Shaping an antibody against a DUF3224 protein

This site poses a problem of mixed chemistry. Its strands and loops set aromatic and aliphatic side chains among both acids and arginines, so a binder must cover greasy surface while satisfying the polar groups it buries. The target is a DUF3224 domain-containing protein from Saccharothrix, possibly one domain of it, and the binder is an antibody Fv.

Target sequence: MGTQAKSDFEILTWDQDALPGADGGVMATRTTSRHRLSGDIEGEAVAELLMAHAGETYAGIMGMFRVTGSIAGRSGTFVLRNNAVFESGAVRGEVSVVPGSATGELAGLSGDGEYRSEGTRAGVITLDYDLG

Starting design: VH: EVQLQESGPSLVKPSQTLSLTCSVTGDFISLLEWSWIRKFPGNKLEYMGYISSGGSTLYHPSLKSRISITRDTSKNQYYLQLNSVTTEDTATYYCARNFLDYWGQGTSVTVSS VL: DIVLTQSPATLSVTPGDSVSLSCRASQSVEDLLHWYQQKSHESPRLLIKYATELMSGIPSRFSGSGSGTDFTLSINSVETEDFGMYFCQQGYSEFFTFGGGTKLEIK

Modelled complex:
């Protein structure tokens, strides 16, 4: 039986660079971003993202979140694989725990989740997880 | 390279609306958030608010009843409107990219009768 | 709002001197404290982000330190081009705030 963790996130930083060869075609960027997590997951996540911008209203987003903190009071670190879409001001993402990435009291963590933001610095993430 | 340039009137009468334009080159305004900041006489800086990549806005509570930040992505421009100005709104106004990593040169605005 | 207090208000120095500028926050801002330089009639220029990270193109004589509530910008061997205003800015809360500035001027 999995358990659901729900947290708010806040984008604290956004360090974005254009990728080489973006001129004249689909614009691609690399972003490092720090996020504060509050709720069932407490701590900080560092996002490493690659984005392909299809015009002004759509981007495909892939990358990872490296999380340091706790889930329901159990401390450790873990990595989430991220696959997301920016469309018309909204972000919707799907995440999964990278197998074997969890440390500390979170060792053995598995799970899948999703997040959303409505074009602000704030959003919500949910993770359905198990501590095997 | 990214360049931001503010434009608009240098003199506005009390009770009028201050309207400023930020023109951006070297980046797409639809992909990041964009801010307005002002510097008062005496070097006090005030963060006014931003418009997000999705077009949502955040305004400092002290300005929320009077401020509007909008954009036109086809012109790669974003705008500040500040209603019902007083002499206390006299300042240099700056536009800035993202989390304030690039700033425009600033435009001086005086509010006077 | 988070209040940032910069001290001293003015530093008068001779080129070649080393100086430290202080920024104190009214509450912890973790490492989300940034330093800007503004010369007369110019836009602010980001020098250091995240308390310690020197921006590309900024001379290595600049460095930053601190976390939480107390932060320092150091300039080792001030050069004539360094004179101007220095501001700290916190990015911890959604409403960014700035310090009152330190003026670095020639003695």
């Amino acid at each position: 039986m999995g358990t659901q963790a729900k947290s708010d996130f806040e984008i604290l930083t956004w360090d974005q660079d254009a990728l080489p060869g973006a001129d004249g075609g689909v614009m691609a960027t690399r972003t490092t971003s720090r996020h504060r997590l509050s709720g069932d997951i407490e701590g900080e996540a560092v996002a490493e993202l690659l984005m392909a911008h299809a015009g002004e209203t759509y981007a495909g987003i892939m990358g990872m979140f490296r999380v340091t903190g706790s889930i329901a009071g159990r401390s450790g670190t873990f990595v989430l694989r991220n696959n997301a879409v920016f469309e018309s001001g909204a972000v919707r993402g799907e995440v999964s725990v990278v197998p074997g990435s969890a440390t500390g009291e979170l060792a053995g963590l598995s799970g899948d989740g999703e997040y959303r933001s409505e074009g602000t610095r704030a959003g919500v993430i949910t993770l359905d997880y198990d501590l095997g | 390279e990214v360049q931001l340039q503010e434009s608009g009137p240098s003199l506005v009468k009390p009770s009028q609306t201050l309207s400023l334009t930020c023109s951006v080159t070297g980046d797409f305004i639809s992909l990041l958030e964009w801010s307005w900041i002002r510097k008062f006489p005496g070097n006090k800086l005030e963060y006014m608010g931003y418009i997000s990549s999705g077009g949502s806005t955040l305004y400092h509570p002290s300005l929320k009843s009077r401020i509007s930040i909008t954009r036109d992505t086809s012109k790669n421009q974003y705008y500040l409107q500040l209603n019902s100005v007083t002499t206390e709104d006299t300042a240099t106004y700056y536009c800035a990219r993202n989390f304030l990593d690039y700033w425009g040169q600033g435009t001086s605005v005086t509010v006077s009768s | 709002d988070i209040v940032l207090t910069q001290s001293p208000a003015t530093l008068s120095v001779t080129p070649g001197d080393s100086v430290s500028l202080s920024c104190r926050a009214s509450q912890s801002v973790e490492d989300l404290l940034h330093w800007y330089q503004q010369k007369s009639h110019e836009s602010p220029r980001l020098l250091i982000k995240y308390a310690t990270e020197l921006m590309s193109g900024i001379p290595s004589r600049f460095s930053g330190s601190g976390s939480g509530t107390d932060f320092t910008l150091s300039i080792n061997s001030v050069e004539t081009e360094d004179f101007g205003m220095y501001f700290c800015q916190q990015g911890y809360s959604e409403f960014f705030t700035f310090g009152g500035g330190t003026k670095l001027e020639i003695k």

All structures here are computed, and every effect on binding is a prediction, not a measurement. The prefixes H: and L: mark the antibody's heavy and light chains, each numbered sequentially rather than by an antibody scheme. Unprefixed residues belong to the target. Each candidate is made from and compared with the current lead, initially the starting design.

Problem. What does H:S53K do in CDR-H2?

Solution. It is predicted to be beneficial and becomes the current lead. Serine and lysine both lie against Phe86. Lysine's longer hydrocarbon stem may cover the ring better, though the contacts alone do not explain the gain.

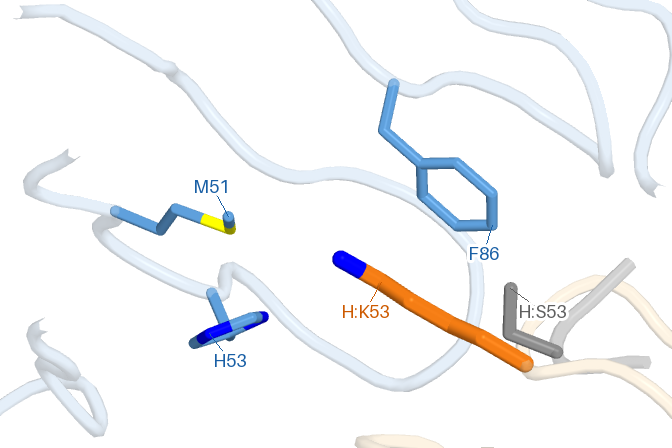
H:S53K near Met51, His53 and Phe86, with the old side chain gray, the new one orange and target residues blue. These views use one predicted model apiece and draw its polar contacts as dashes; some don't hold up in repeat predictions, and the text doesn't count them.

Problem. How does H:Y50I/H:K53D, both in CDR-H2, compare?

Solution. It ranks lower and is dropped. H:Tyr50 rested on Arg121, whereas isoleucine meets Thr120. Aspartate still touches Phe86, but a carboxylate is probably a poor partner for that ring. H:Ser52 also loses its hydrogen bond to Gly119. Either edit could be responsible.

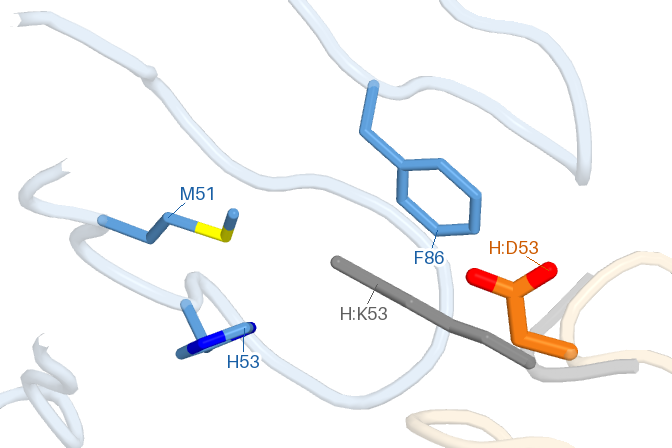
H:K53D beside Met51, His53 and Phe86.

Problem. What follows from H:N98M in CDR-H3?

Solution. The predicted effect is strongly negative, so asparagine stays. Methionine keeps contact with Trp14 but cannot reproduce the amide's hydrogen bond to its backbone. L:Glu94 and L:Phe96 also lose hold of Arg121, suggesting that this small polar residue helps seat both chains.

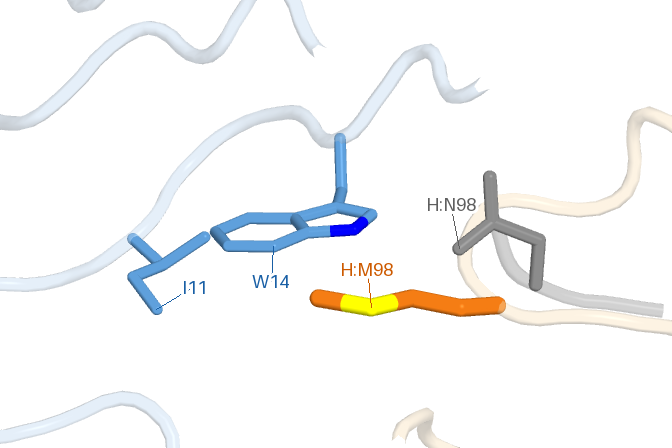
H:N98M with Ile11 and Trp14.

Problem. What is the effect of H:S52G in CDR-H2?

Solution. It is predicted to be neutral, and the current lead stands. Serine's hydrogen bond to the Gly119 backbone disappears, and glycine makes no lasting contact. That bond apparently contributes little, perhaps because water can replace it.

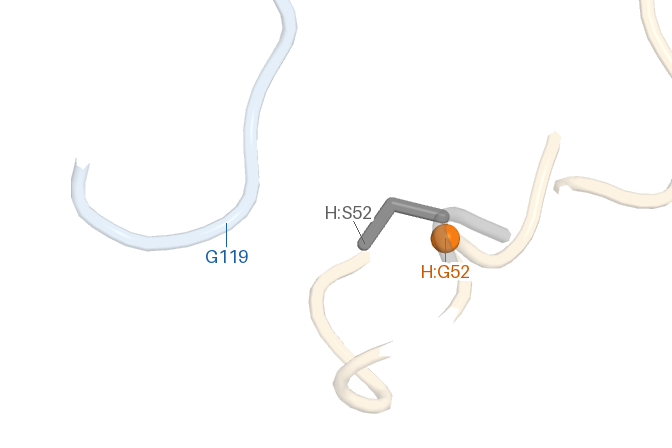
H:S52G next to Gly119.

Problem. How does H:F99K/L:Y50V, in CDR-H3 and CDR-L2, fare?

Solution. It ranks far lower and is discarded. H:Phe99 lay across Leu12, Thr13, Trp14 and Arg121, while L:Tyr50 covered Thr13 and hydrogen-bonded to Asp15. Removing both rings plausibly strips too much from this strand, but the candidate has no reliable placement from which to read new contacts.

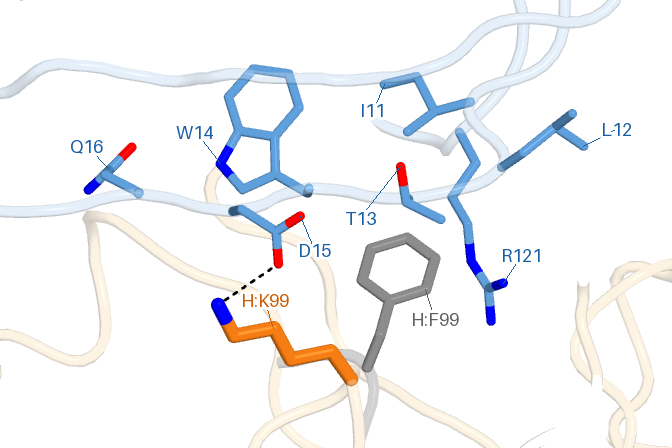
H:F99K with Ile11 through Gln16 and Arg121.

Problem. What does H:F99R do by itself?

Solution. The predicted effect is neutral, leaving the current lead unchanged. Arginine retains contact with Thr13 and Arg121, gives up Trp14 and hydrogen-bonds to the Leu12 backbone. The new bond may offset both the lost aromatic packing and the positive charge placed near Arg121.

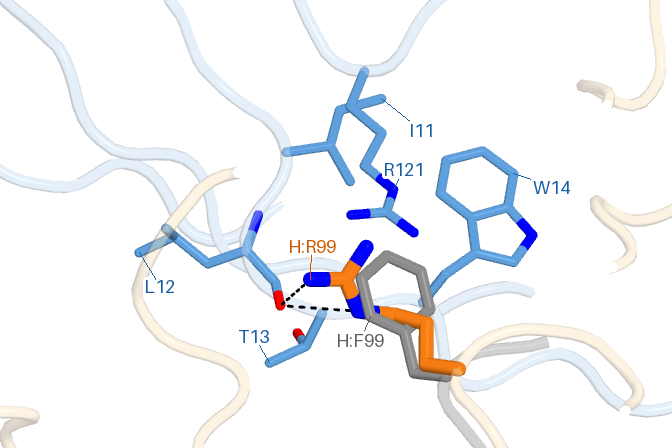
H:F99R among Ile11, Leu12, Thr13, Trp14 and Arg121.

Problem. Where does H:L32I/L:Y50F, in CDR-H1 and CDR-L2, rank?

Solution. It ranks lower and is not kept. Heavy position 32 trades Gln16 for Trp14. Phenylalanine at light position 50 touches Thr13 and Arg34 but lacks the hydroxyl that bonded to Asp15. That loss is a plausible cause, although the edits are not separated.

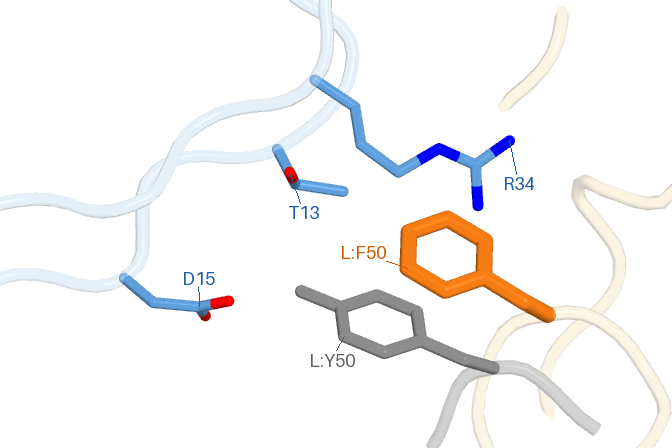
L:Y50F near Thr13, Asp15 and Arg34.

Problem. What happens with H:F99I/L:E30R, in CDR-H3 and CDR-L1?

Solution. This candidate is predicted to bind much more weakly and is set aside. L:Arg30 turns a like-charge encounter with Glu44 into a salt bridge, but H:Ile99 keeps only Thr13 of phenylalanine's partners. A favorable-looking charge pair may be unable to repay lost packing in the middle of the site.

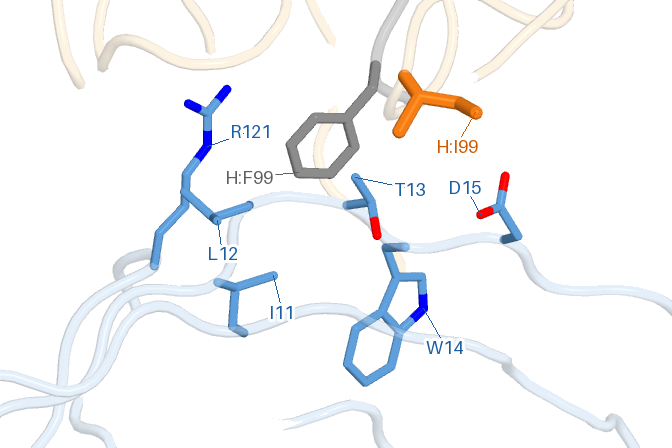
H:F99I with Ile11 through Asp15 and Arg121.

Problem. What comes of H:E33Q/L:Y50R, in CDR-H1 and CDR-L2?

Solution. The pair is predicted to be strongly deleterious and goes no further. Glutamine touches Arg121 without glutamate's salt bridge. L:Arg50 loses tyrosine's bond to Asp15 and brings positive charge close to Arg34. Both changes look electrostatically costly, and their shares are unknown.

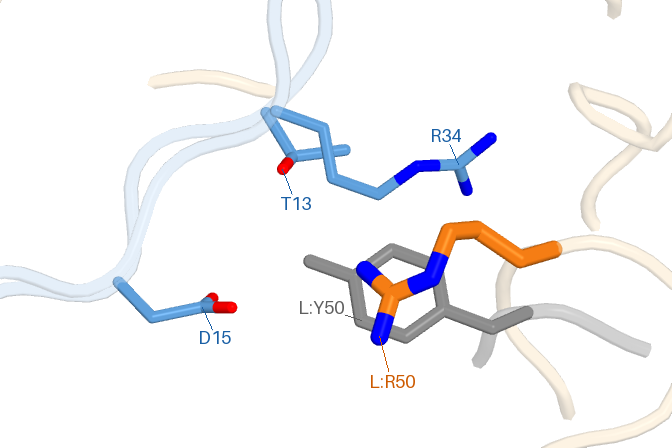
L:Y50R beside Thr13, Asp15 and Arg34.

Problem. How does H:F99G/L:L32F, in CDR-H3 and CDR-L1, compare?

Solution. It ranks far lower, so neither edit is kept. Both original residues touched Leu12. Glycine removes the heavy-chain side chain altogether, while phenylalanine adds bulk on the light chain. A cavity or crowding could result, but the modelled complex is too uncertain to tell.

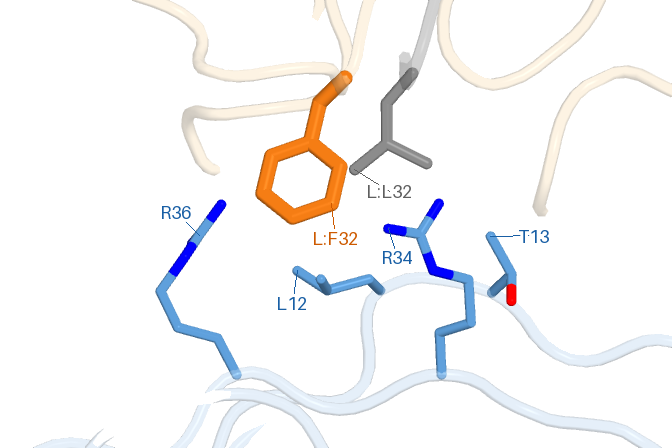
L:L32F with Leu12, Thr13, Arg34 and Arg36.

Problem. What is the effect of L:L32I/L:F96K, in CDR-L1 and CDR-L3?

Solution. The predicted effect is strongly negative, and the current lead remains. L:Leu32 met Leu12, and L:Phe96 lay against Arg121. Swapping a ring for a cation beside arginine could be repulsive, though no dependable binding geometry emerges and isoleucine's branching may also matter.

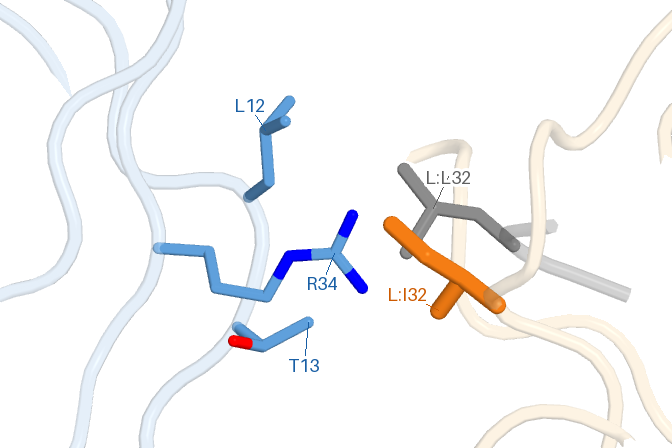
L:L32I near Leu12, Thr13 and Arg34.

Problem. What does H:F99D/L:Y50R do?

Solution. It is predicted to bind far more weakly and is dropped. The rings that covered the strand from Leu12 to Asp15 give way to charges. These might seem to complement Arg121 and Asp15, but the model finds no convincing arrangement, so neither pairing can be assumed.

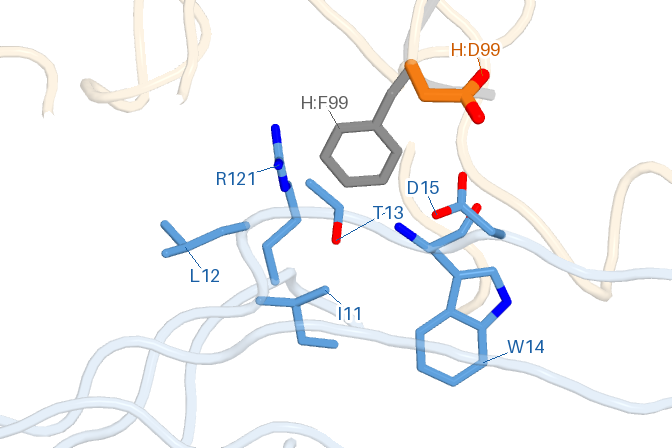
H:F99D among Ile11 through Asp15 and Arg121.

Problem. How does H:L31F/H:F99R, in CDR-H1 and CDR-H3, fare?

Solution. It is predicted to bind more tightly, and both edits enter the current lead. H:Leu31 touched only His53, whereas phenylalanine also reaches Glu56, Thr57, Tyr58, Ala59 and Phe86. H:Arg99 replaces aromatic packing on the strand with hydrogen bonds to the Ile11 and Leu12 backbones. Since H:F99R alone was neutral, the gain points to H:L31F, at least alongside arginine, probably because its ring fills space that leucine left open.

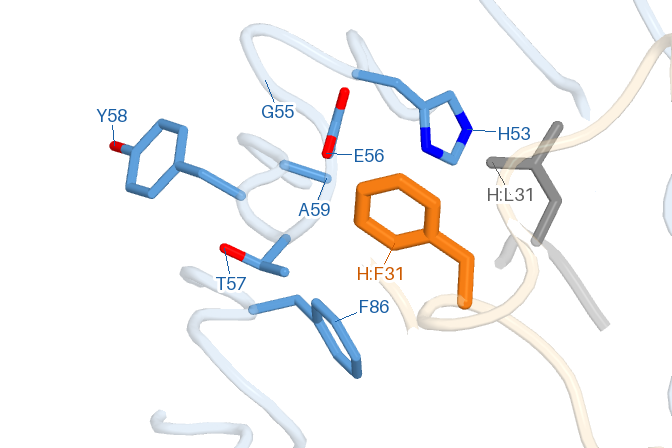
H:L31F with His53, Gly55 through Ala59 and Phe86.

Problem. What follows from H:R97Y/H:N98F in CDR-H3?

Solution. The candidate ranks far lower and is discarded. Hydrogen bonds from H:Arg97 to the Gln16 backbone and from H:Asn98 to the Trp14 backbone vanish. Tyrosine only grazes Trp14, phenylalanine meets Trp14 and Arg121, and the antibody shifts, losing CDR-H1 contacts with Glu56 and Thr57. As with methionine at 98, hydrophobic contact seems a poor substitute for backbone recognition.

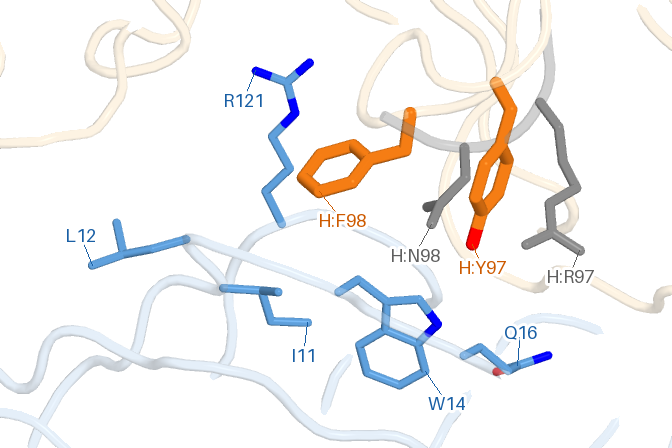
H:R97Y/H:N98F near Ile11, Leu12, Trp14, Gln16 and Arg121.

Problem. Where does H:F28R/H:Y50D, in CDR-H1 and CDR-H2, rank?

Solution. Far lower, so the current lead holds. H:Arg28 forms a salt bridge with Glu56, and H:Asp50 forms one with Arg121. Each replaces a ring that rested on the same partner, and H:Ser30 and H:Phe31 lose Thr57. The bridges may not repay the lost packing and the cost of pulling charges out of water.

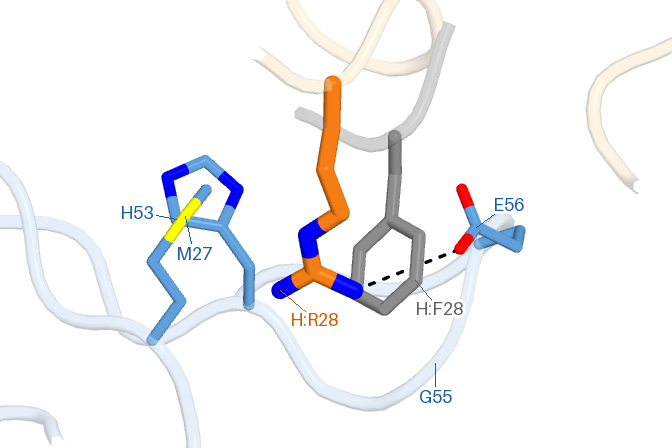
H:F28R beside Met27, His53, Gly55 and Glu56.

Problem. What is the effect of L:L32P in CDR-L1?

Solution. It is predicted to be strongly deleterious, and leucine stays. In the current lead this leucine merely brushes Leu12, Thr13 and Arg34, so its contacts hardly explain the loss. The candidate cannot be placed with confidence. Proline, which constrains the backbone and lacks an amide hydrogen, may distort the loop.

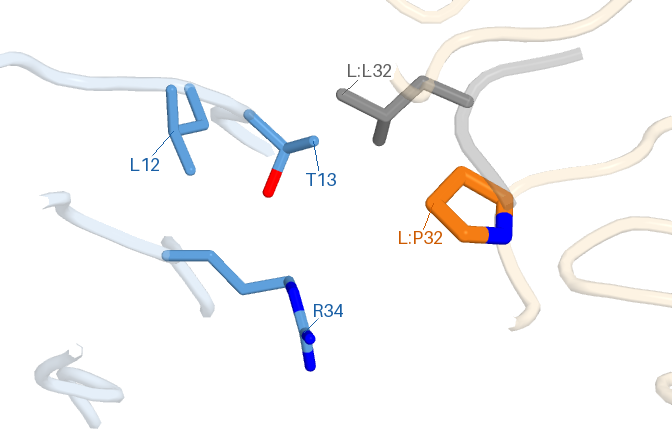
L:L32P with Leu12, Thr13 and Arg34.

Problem. What happens with H:K53P/L:F95I, in CDR-H2 and CDR-L3?

Solution. The predicted effect is positive, and this candidate becomes the current lead. Proline stays against Phe86 and Gly119, giving up lysine's Trp14 contact and backbone hydrogen bond to Gly119, while H:Ser52 regains its bond there. Neither residue at light position 95 holds the target steadily. Proline may stiffen a suitable turn, but an indirect contribution from isoleucine cannot be excluded.

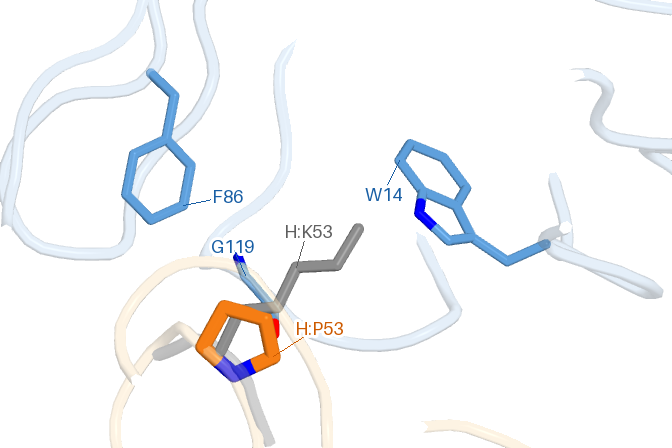
H:K53P near Trp14, Phe86 and Gly119.

That candidate is the best overall. It carries H:L31F/H:S53P/H:F99R/L:F95I relative to the start, ranks far higher, and has a confidently predicted interface.

Final design: VH: EVQLQESGPSLVKPSQTLSLTCSVTGDFISFLEWSWIRKFPGNKLEYMGYISPGGSTLYHPSLKSRISITRDTSKNQYYLQLNSVTTEDTATYYCARNRLDYWGQGTSVTVSS VL: DIVLTQSPATLSVTPGDSVSLSCRASQSVEDLLHWYQQKSHESPRLLIKYATELMSGIPSRFSGSGSGTDFTLSINSVETEDFGMYFCQQGYSEIFTFGGGTKLEIK

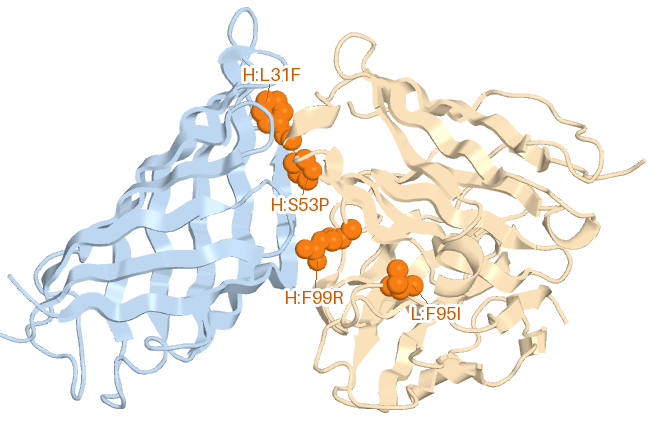
The whole final complex, with the target pale blue, the binder pale orange and side chains that differ from the start as orange spheres.

The predictions favor a binder that combines aromatic packing with hydrogen bonds to the target's backbone. H:Phe31 covers the patch from His53 to Ala59 and Phe86, with H:Phe28 on Met27 and Glu56. Heavy position 53 suits hydrocarbon against Phe86, from lysine's stem or, in the final combination, proline. Along the stretch from Ile11 to Gln16, the preferred designs keep polar side chains at H:Arg97 and H:Asn98, and either phenylalanine or arginine at heavy position 99.

They also surround Arg121 with an acid, H:Glu33, and the rings of H:Tyr50 and L:Phe96. L:Tyr50 and L:Lys49 engage Asp15, while L:Asp31 and L:Glu30 pair with Arg34 and Arg36. Many of these roles rest on contacts or paired edits alone. The predictions argue most directly against methionine at heavy position 98 and proline at light position 32, and more tentatively against shrinking heavy position 99 or trading interface rings for charges just to gain a salt bridge.